Side-chain replacements in a nanobody against a bacterial VOC domain-containing protein

The target was a bacterial VOC domain-containing protein with the sequence: MNVQGFHHVAIQARDIERVTAFYRDLLGFPELARHPRPDGTLRSIWVGVPGGGFLAIEASSGEPEGRPFRHEHPGLLLLAFRIARSERDSVVSELTQAGVTLEHQTKWTVYVRDPEGNRVALSHHPED

The starting nanobody, numbered sequentially like the target, was: EVQLVESGGGLVQAGGSLRLSCVASGITIRNAIMAWYRQPPGNERDWVATIYGDETDYADSVKGRFTVSRDNAKNTLYLQMNSLEPEDTATYYCWDNQNNIWGQGTLVTVSS

Predicted starting complex, target first:
Amino acid sequence: MNVQGFHHVAIQARDIERVTAFYRDLLGFPELARHPRPDGTLRSIWVGVPGGGFLAIEASSGEPEGRPFRHEHPGLLLLAFRIARSERDSVVSELTQAGVTLEHQTKWTVYVRDPEGNRVALSHHPED
Amino acid sequence: EVQLVESGGGLVQAGGSLRLSCVASGITIRNAIMAWYRQPPGNERDWVATIYGDETDYADSVKGRFTVSRDNAKNTLYLQMNSLEPEDTATYYCWDNQNNIWGQGTLVTVSS
């Protein structure tokens, strides 16, 4: 078996345009595709993740899960994206200026949520 | 070194056609996720078309008029533009997802 990396990750969103704006306009992930349903409403939007693969943002009618992290709920924990160490201060500044709450920070990593509560990290680990 | 170079832009009458090329060097575009974008004068850069494997996708404003394709032997991405309208006037860029590389762009001007 010769796995070559991530092909994509899919997330669900009630408001796919608002969630896409977070990844596309704030994180800078270029839009790659829009997939309408037969009635013309959007089913999904794809954004390119620099370095390979893409994030598929899929429409859903379910309630977003913006609840606090709980250890008793096993499952996908977060999406972590790579940044350069030299970009750490500008990343923190841009998130703050956009009104994004910095839920947690470590030496290497900043933790936030997208507009529907998905946990997102930006990390330069292991660069000091 | 890694480069994407667009060419094929120019002045064309409304209703005409152009084919843009994006030649990649220092990377292999085979099965890559690649896209075309355009930036109209004084506006933001807009997505036009994406190719990924054997699949293609298009912005609504260009569906049926534009076709993205790839020639792996020439390591070249193409954008065939038909039935051009003045609203298609823009600088056209290609982008490679894997390496996060943009070309320098090629200007397309569509006159009425």

All structures and outcomes described here come from a predictive model, and real binding may differ.

The first variant carried Gln98Ser, in the binder's CDR3, and was inferior by the score to the starting design, the initial baseline. Neither could be placed reliably on the target, so contacts offered no explanation.

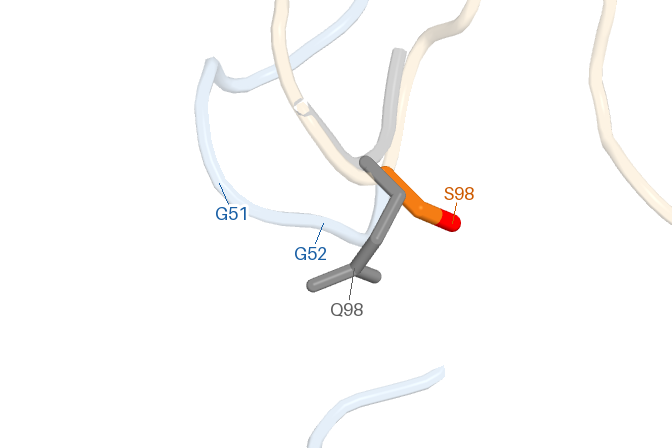
Gln98Ser with target Gly51 and Gly52, showing the old side chain in gray, the new one in orange and target residues in blue. Each close-up shows one of several predicted models, with close polar atoms joined by dashes; the description keeps to bonds found in a majority of the models.

Gln98Tyr, at the same position, was predicted to bind worse than the baseline. The aromatic ring left the placement as uncertain as the small hydroxyl side chain had, and Gln98 was retained.

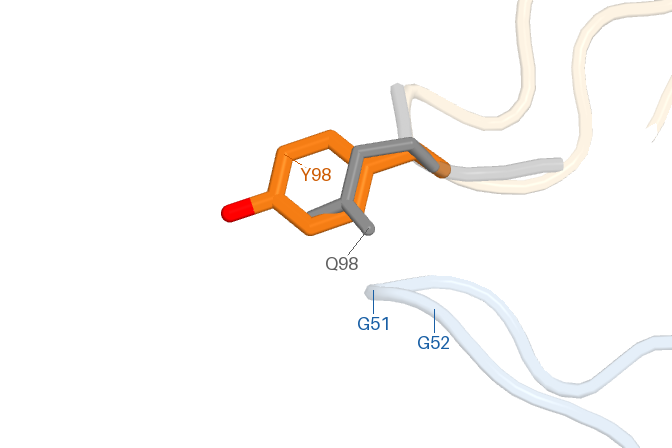
Gln98Tyr with target Gly51 and Gly52.

With Ile33Phe, in CDR1, the model judged binding less likely. Exchanging a branched aliphatic side chain for a larger ring again gave no dependable binding arrangement to interpret, and the baseline stood.

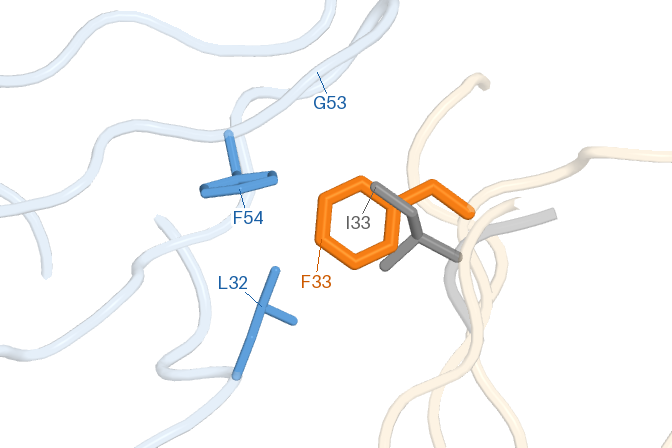
Ile33Phe with target Leu32, Gly53 and Phe54.

Tyr52Glu, in CDR2, was predicted to bind far better and became the baseline. The nanobody now took up a defined position, with Glu52 hydrogen-bonded to target His7. A carboxylate is a suitable partner for histidine, although removing the bulky tyrosine may also have helped.

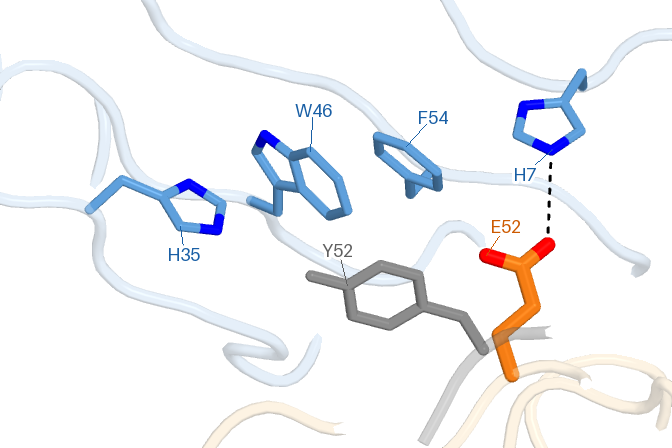
Tyr52Glu with target His7, His35, Trp46 and Phe54.

Gln98Lys was superior by the score and was carried forward. Gln98 had hydrogen-bonded to the backbone of target Gly51 through both its main chain and its side chain, whereas Lys98 only grazed Gly51 and Gly52. The contacts therefore did not account for the gain.

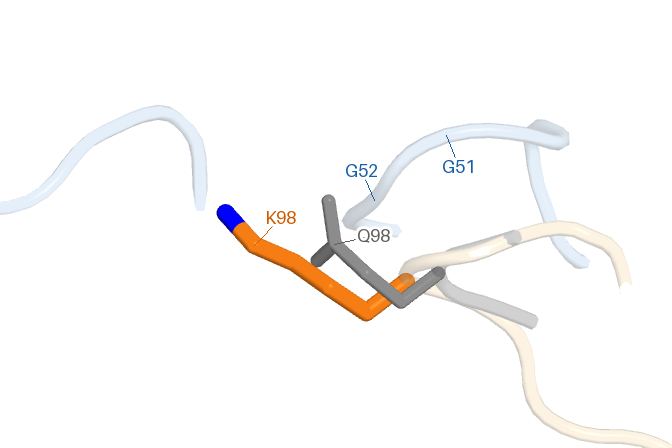
Gln98Lys with target Gly51 and Gly52.

Asn100Trp, in CDR3, made binding far less likely by the model and was discarded. Asn100 had rested against target Pro50, while the indole also reached Pro30, Gly48 and Val49. Binder Asn97 gained contact with target Leu32 and a hydrogen bond to the Gly52 backbone, but binder Tyr37, Thr50 and Trp95 lost their packing against target Pro30, Leu32 and Gly48, respectively. The large ring seemed to win its contacts by displacing its neighbours.

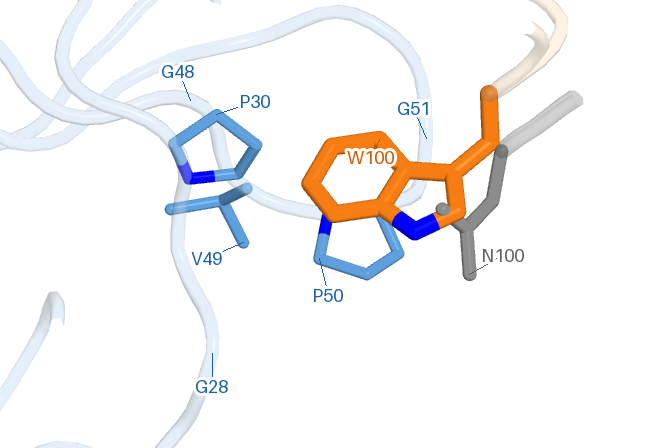
Asn100Trp with target Gly28, Pro30, Gly48, Val49, Pro50 and Gly51.

Glu52Leu was predicted to bind worse, so the glutamate stayed. Leucine could not keep the hydrogen bond to target His7 and merely brushed Trp46 and Phe54. In this baseline, such light hydrophobic contact apparently did not repay the lost polar interaction.

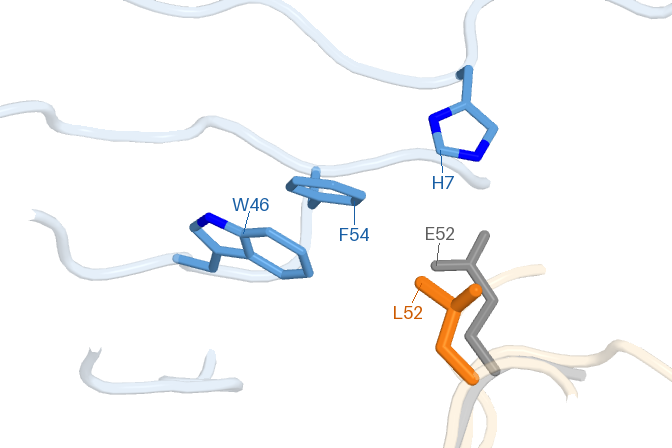
Glu52Leu with target His7, Trp46 and Phe54.

For Ile33Leu, the model found binding more likely, and this variant became the baseline. Both isomers lay against target Leu32, a natural hydrophobic partner. Moving the branch point away from the backbone may have improved the fit, though the contacts themselves did not distinguish the two.

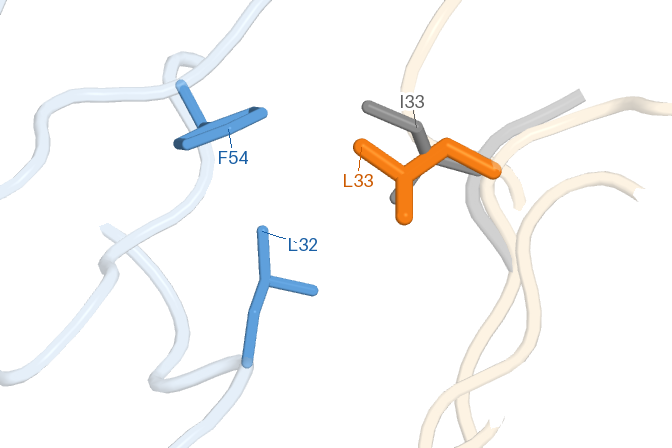
Ile33Leu with target Leu32 and Phe54.

Asn97Ser, in CDR3, was far inferior by the score and was rejected. Asn97 had hydrogen-bonded to the backbone of target Val49 and Gly53, lain against Gly52 and shared a main-chain hydrogen bond with Gly51. Serine preserved only that last interaction. An amide can both donate and accept hydrogen bonds, which suits the accessible backbone of a glycine-rich turn, and serine was probably too short to bridge it.

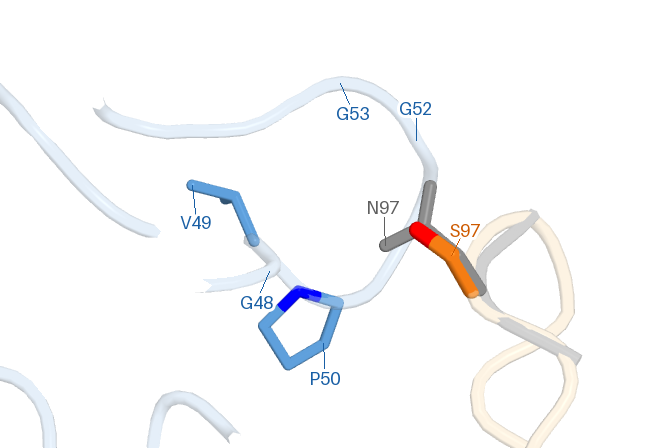
Asn97Ser with target Gly48, Val49, Pro50, Gly52 and Gly53.

Arg30Ser/Glu52Leu/Asp57Met, spanning CDR1 and CDR2, was predicted to bind better, and all three replacements entered the baseline. Binder position 30 made no lasting contact with either side chain. Glu52 by now only skimmed target His7 and Phe54, as did Leu52. Asp57 had touched target Ala33 and hydrogen-bonded to His35, whereas Met57 lay across Ala33, His35 and Trp46. A flexible, nonpolar side chain suits this partly aromatic strand surface, making methionine a plausible contributor, but its effect was not isolated.

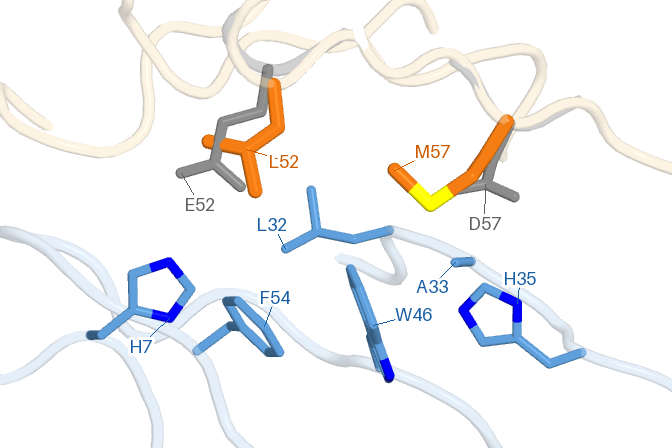
Asp57Met and Glu52Leu with target His7, Leu32, Ala33, His35, Trp46 and Phe54.

Lys98Arg left predicted binding essentially unchanged, and lysine was kept. Both long, positively charged side chains had only glancing contact with target Gly51 and Gly52, consistent with their being interchangeable here.

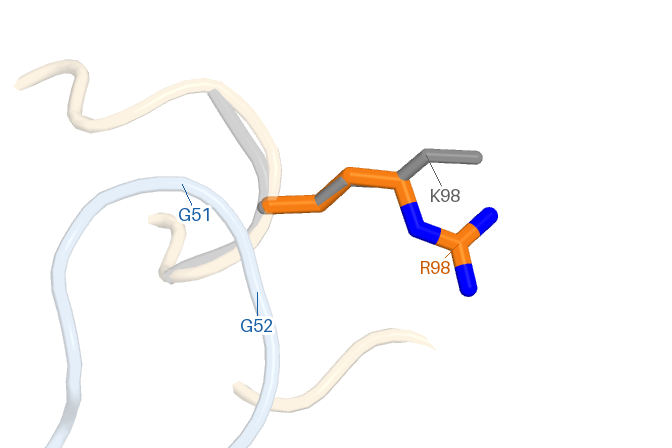
Lys98Arg with target Gly51 and Gly52.

Met57Val/Asn97Tyr/Lys98Trp was far less likely to bind, by the model, and was dropped. The nanobody no longer had a reliable placement. The variant had shortened the side chain covering target Ala33, His35 and Trp46, removed the amide bonded to Val49 and Gly53, and introduced large rings into CDR3. Losing Asn97 was a reasonable suspect, given the serine result, but the effects could not be separated.

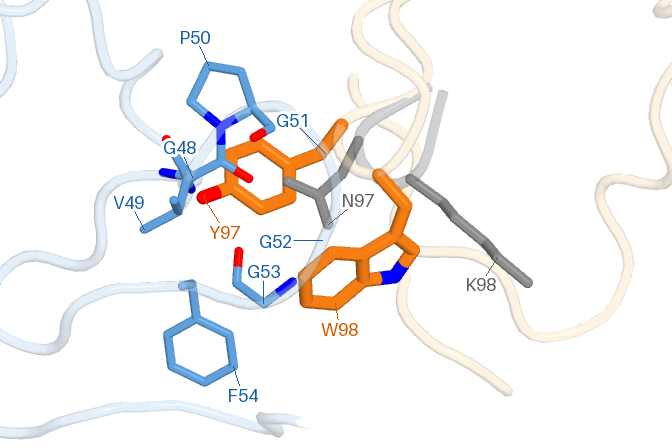
Asn97Tyr and Lys98Trp laid onto the earlier design's pose, with target Gly48 through Phe54.

Thr50Asp/Asn97Asp/Asn100Ser was predicted to bind far worse, leaving the baseline intact. Here too the binding arrangement became uncertain. Binder Thr50, in CDR2, had both packed against target Leu32 and hydrogen-bonded to its backbone, while Asn97 and Asn100 had held the turn around target Pro50. Aspartate lacks threonine's methyl group and, when charged, asparagine's ability to donate hydrogen bonds. Either loss, or the shorter side chain at position 100, could have contributed.

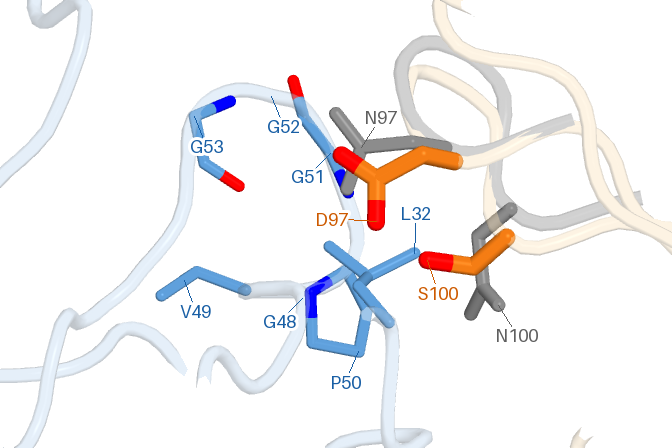
Asn97Asp and Asn100Ser laid onto the earlier design's pose, with target Leu32 and Gly48 through Gly53.

Leu52Asp/Glu55Ser/Met57Tyr, all in CDR2, was about level with the baseline by the score and was not adopted. Asp52 gave up leucine's faint contact with target His7 and Phe54, and position 55 had no consistent partner before or after. Tyr57 covered target Ala33, His35 and Trp46 as methionine had, and binder Trp95 gained contact with target Pro50. This suggested that a ring could serve at position 57, although opposing effects might have cancelled.

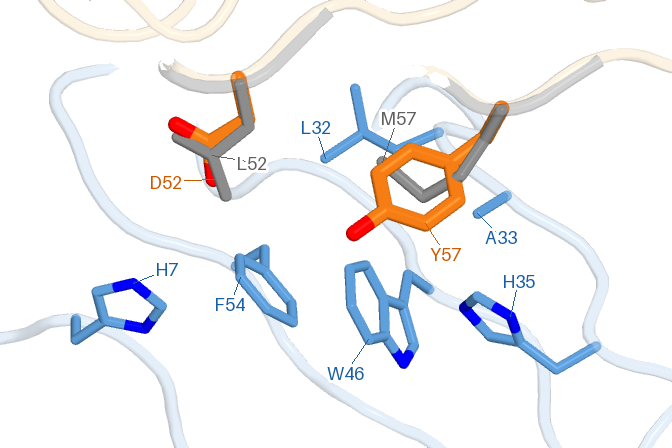
Met57Tyr and Leu52Asp with target His7, Leu32, Ala33, His35, Trp46 and Phe54.

Asn100Leu was far inferior by the score, so asparagine remained. Where Asn100 had sat against target Pro50, the leucine variant could not be positioned with any certainty. Since leucine is much smaller than tryptophan, bulk alone seemed insufficient to explain both results. A compact polar residue may be preferred here, although the contacts did not reveal why.

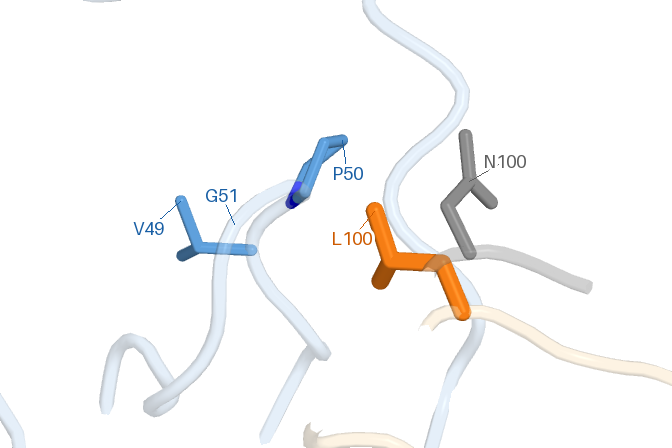
Asn100Leu with target Val49, Pro50 and Gly51.

Leu52His/Met57Ser/Lys98Tyr was predicted to bind far worse and was set aside. His52, like leucine, scarcely met target His7 and Phe54. Ser57 kept target Ala33 but lost His35 and Trp46. Tyr98 formed a main-chain hydrogen bond with target Gly51 and settled against Gly52, which binder Asn97 ceased to contact, while binder Leu33 gained target Phe54. Poorer coverage of the strands and disturbance of Asn97 were both possible causes.

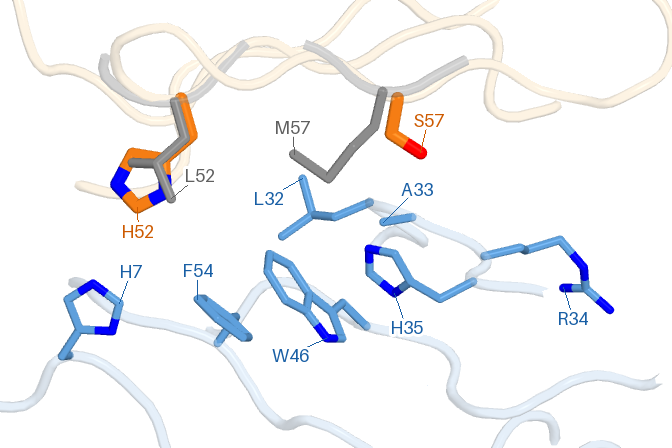
Met57Ser and Leu52His with target His7, Leu32, Ala33, Arg34, His35, Trp46 and Phe54.

The best design overall differed from the start by Arg30Ser/Ile33Leu/Tyr52Leu/Asp57Met/Gln98Lys. It was predicted to bind far better, with a confidently modelled interface.

Its sequence was: EVQLVESGGGLVQAGGSLRLSCVASGITISNALMAWYRQPPGNERDWVATILGDETMYADSVKGRFTVSRDNAKNTLYLQMNSLEPEDTATYYCWDNKNNIWGQGTLVTVSS

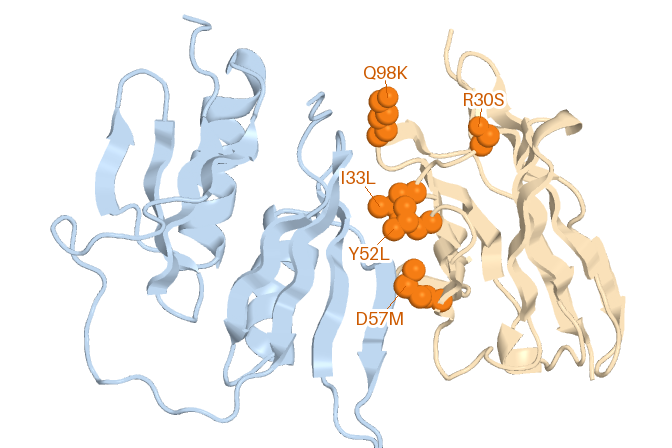
The final complex, with the target in pale blue, the binder in pale orange and side chains differing from the start as orange spheres.

The predictions favored a binder that combined hydrophobic packing with hydrogen bonds to the target's backbone. Binder Leu33, Trp47, Thr50 and Trp95 surrounded target Leu32, with Trp47 and Thr50 also bonding to its backbone. Binder Tyr37, Trp95 and Trp102 covered target Pro30, and Tyr37 bonded to the backbone of Glu31. These aromatic residues were never varied, so their importance was inferred from contacts alone. At binder position 33, leucine was preferred to isoleucine, and at 57 the better designs had a side chain, methionine or tyrosine, large enough to span target Ala33, His35 and Trp46.

At the target's turn from Val49 to Gly53, the model favored asparagine at binder positions 97 and 100, with lysine or arginine at 98. Position 52 depended on context, with glutamate preferred while it bonded to target His7 and leucine tolerated later. By these predictions, the changes to avoid were shortening Asn97, placing large or hydrophobic side chains at 100, and adding contacts at the expense of established packing.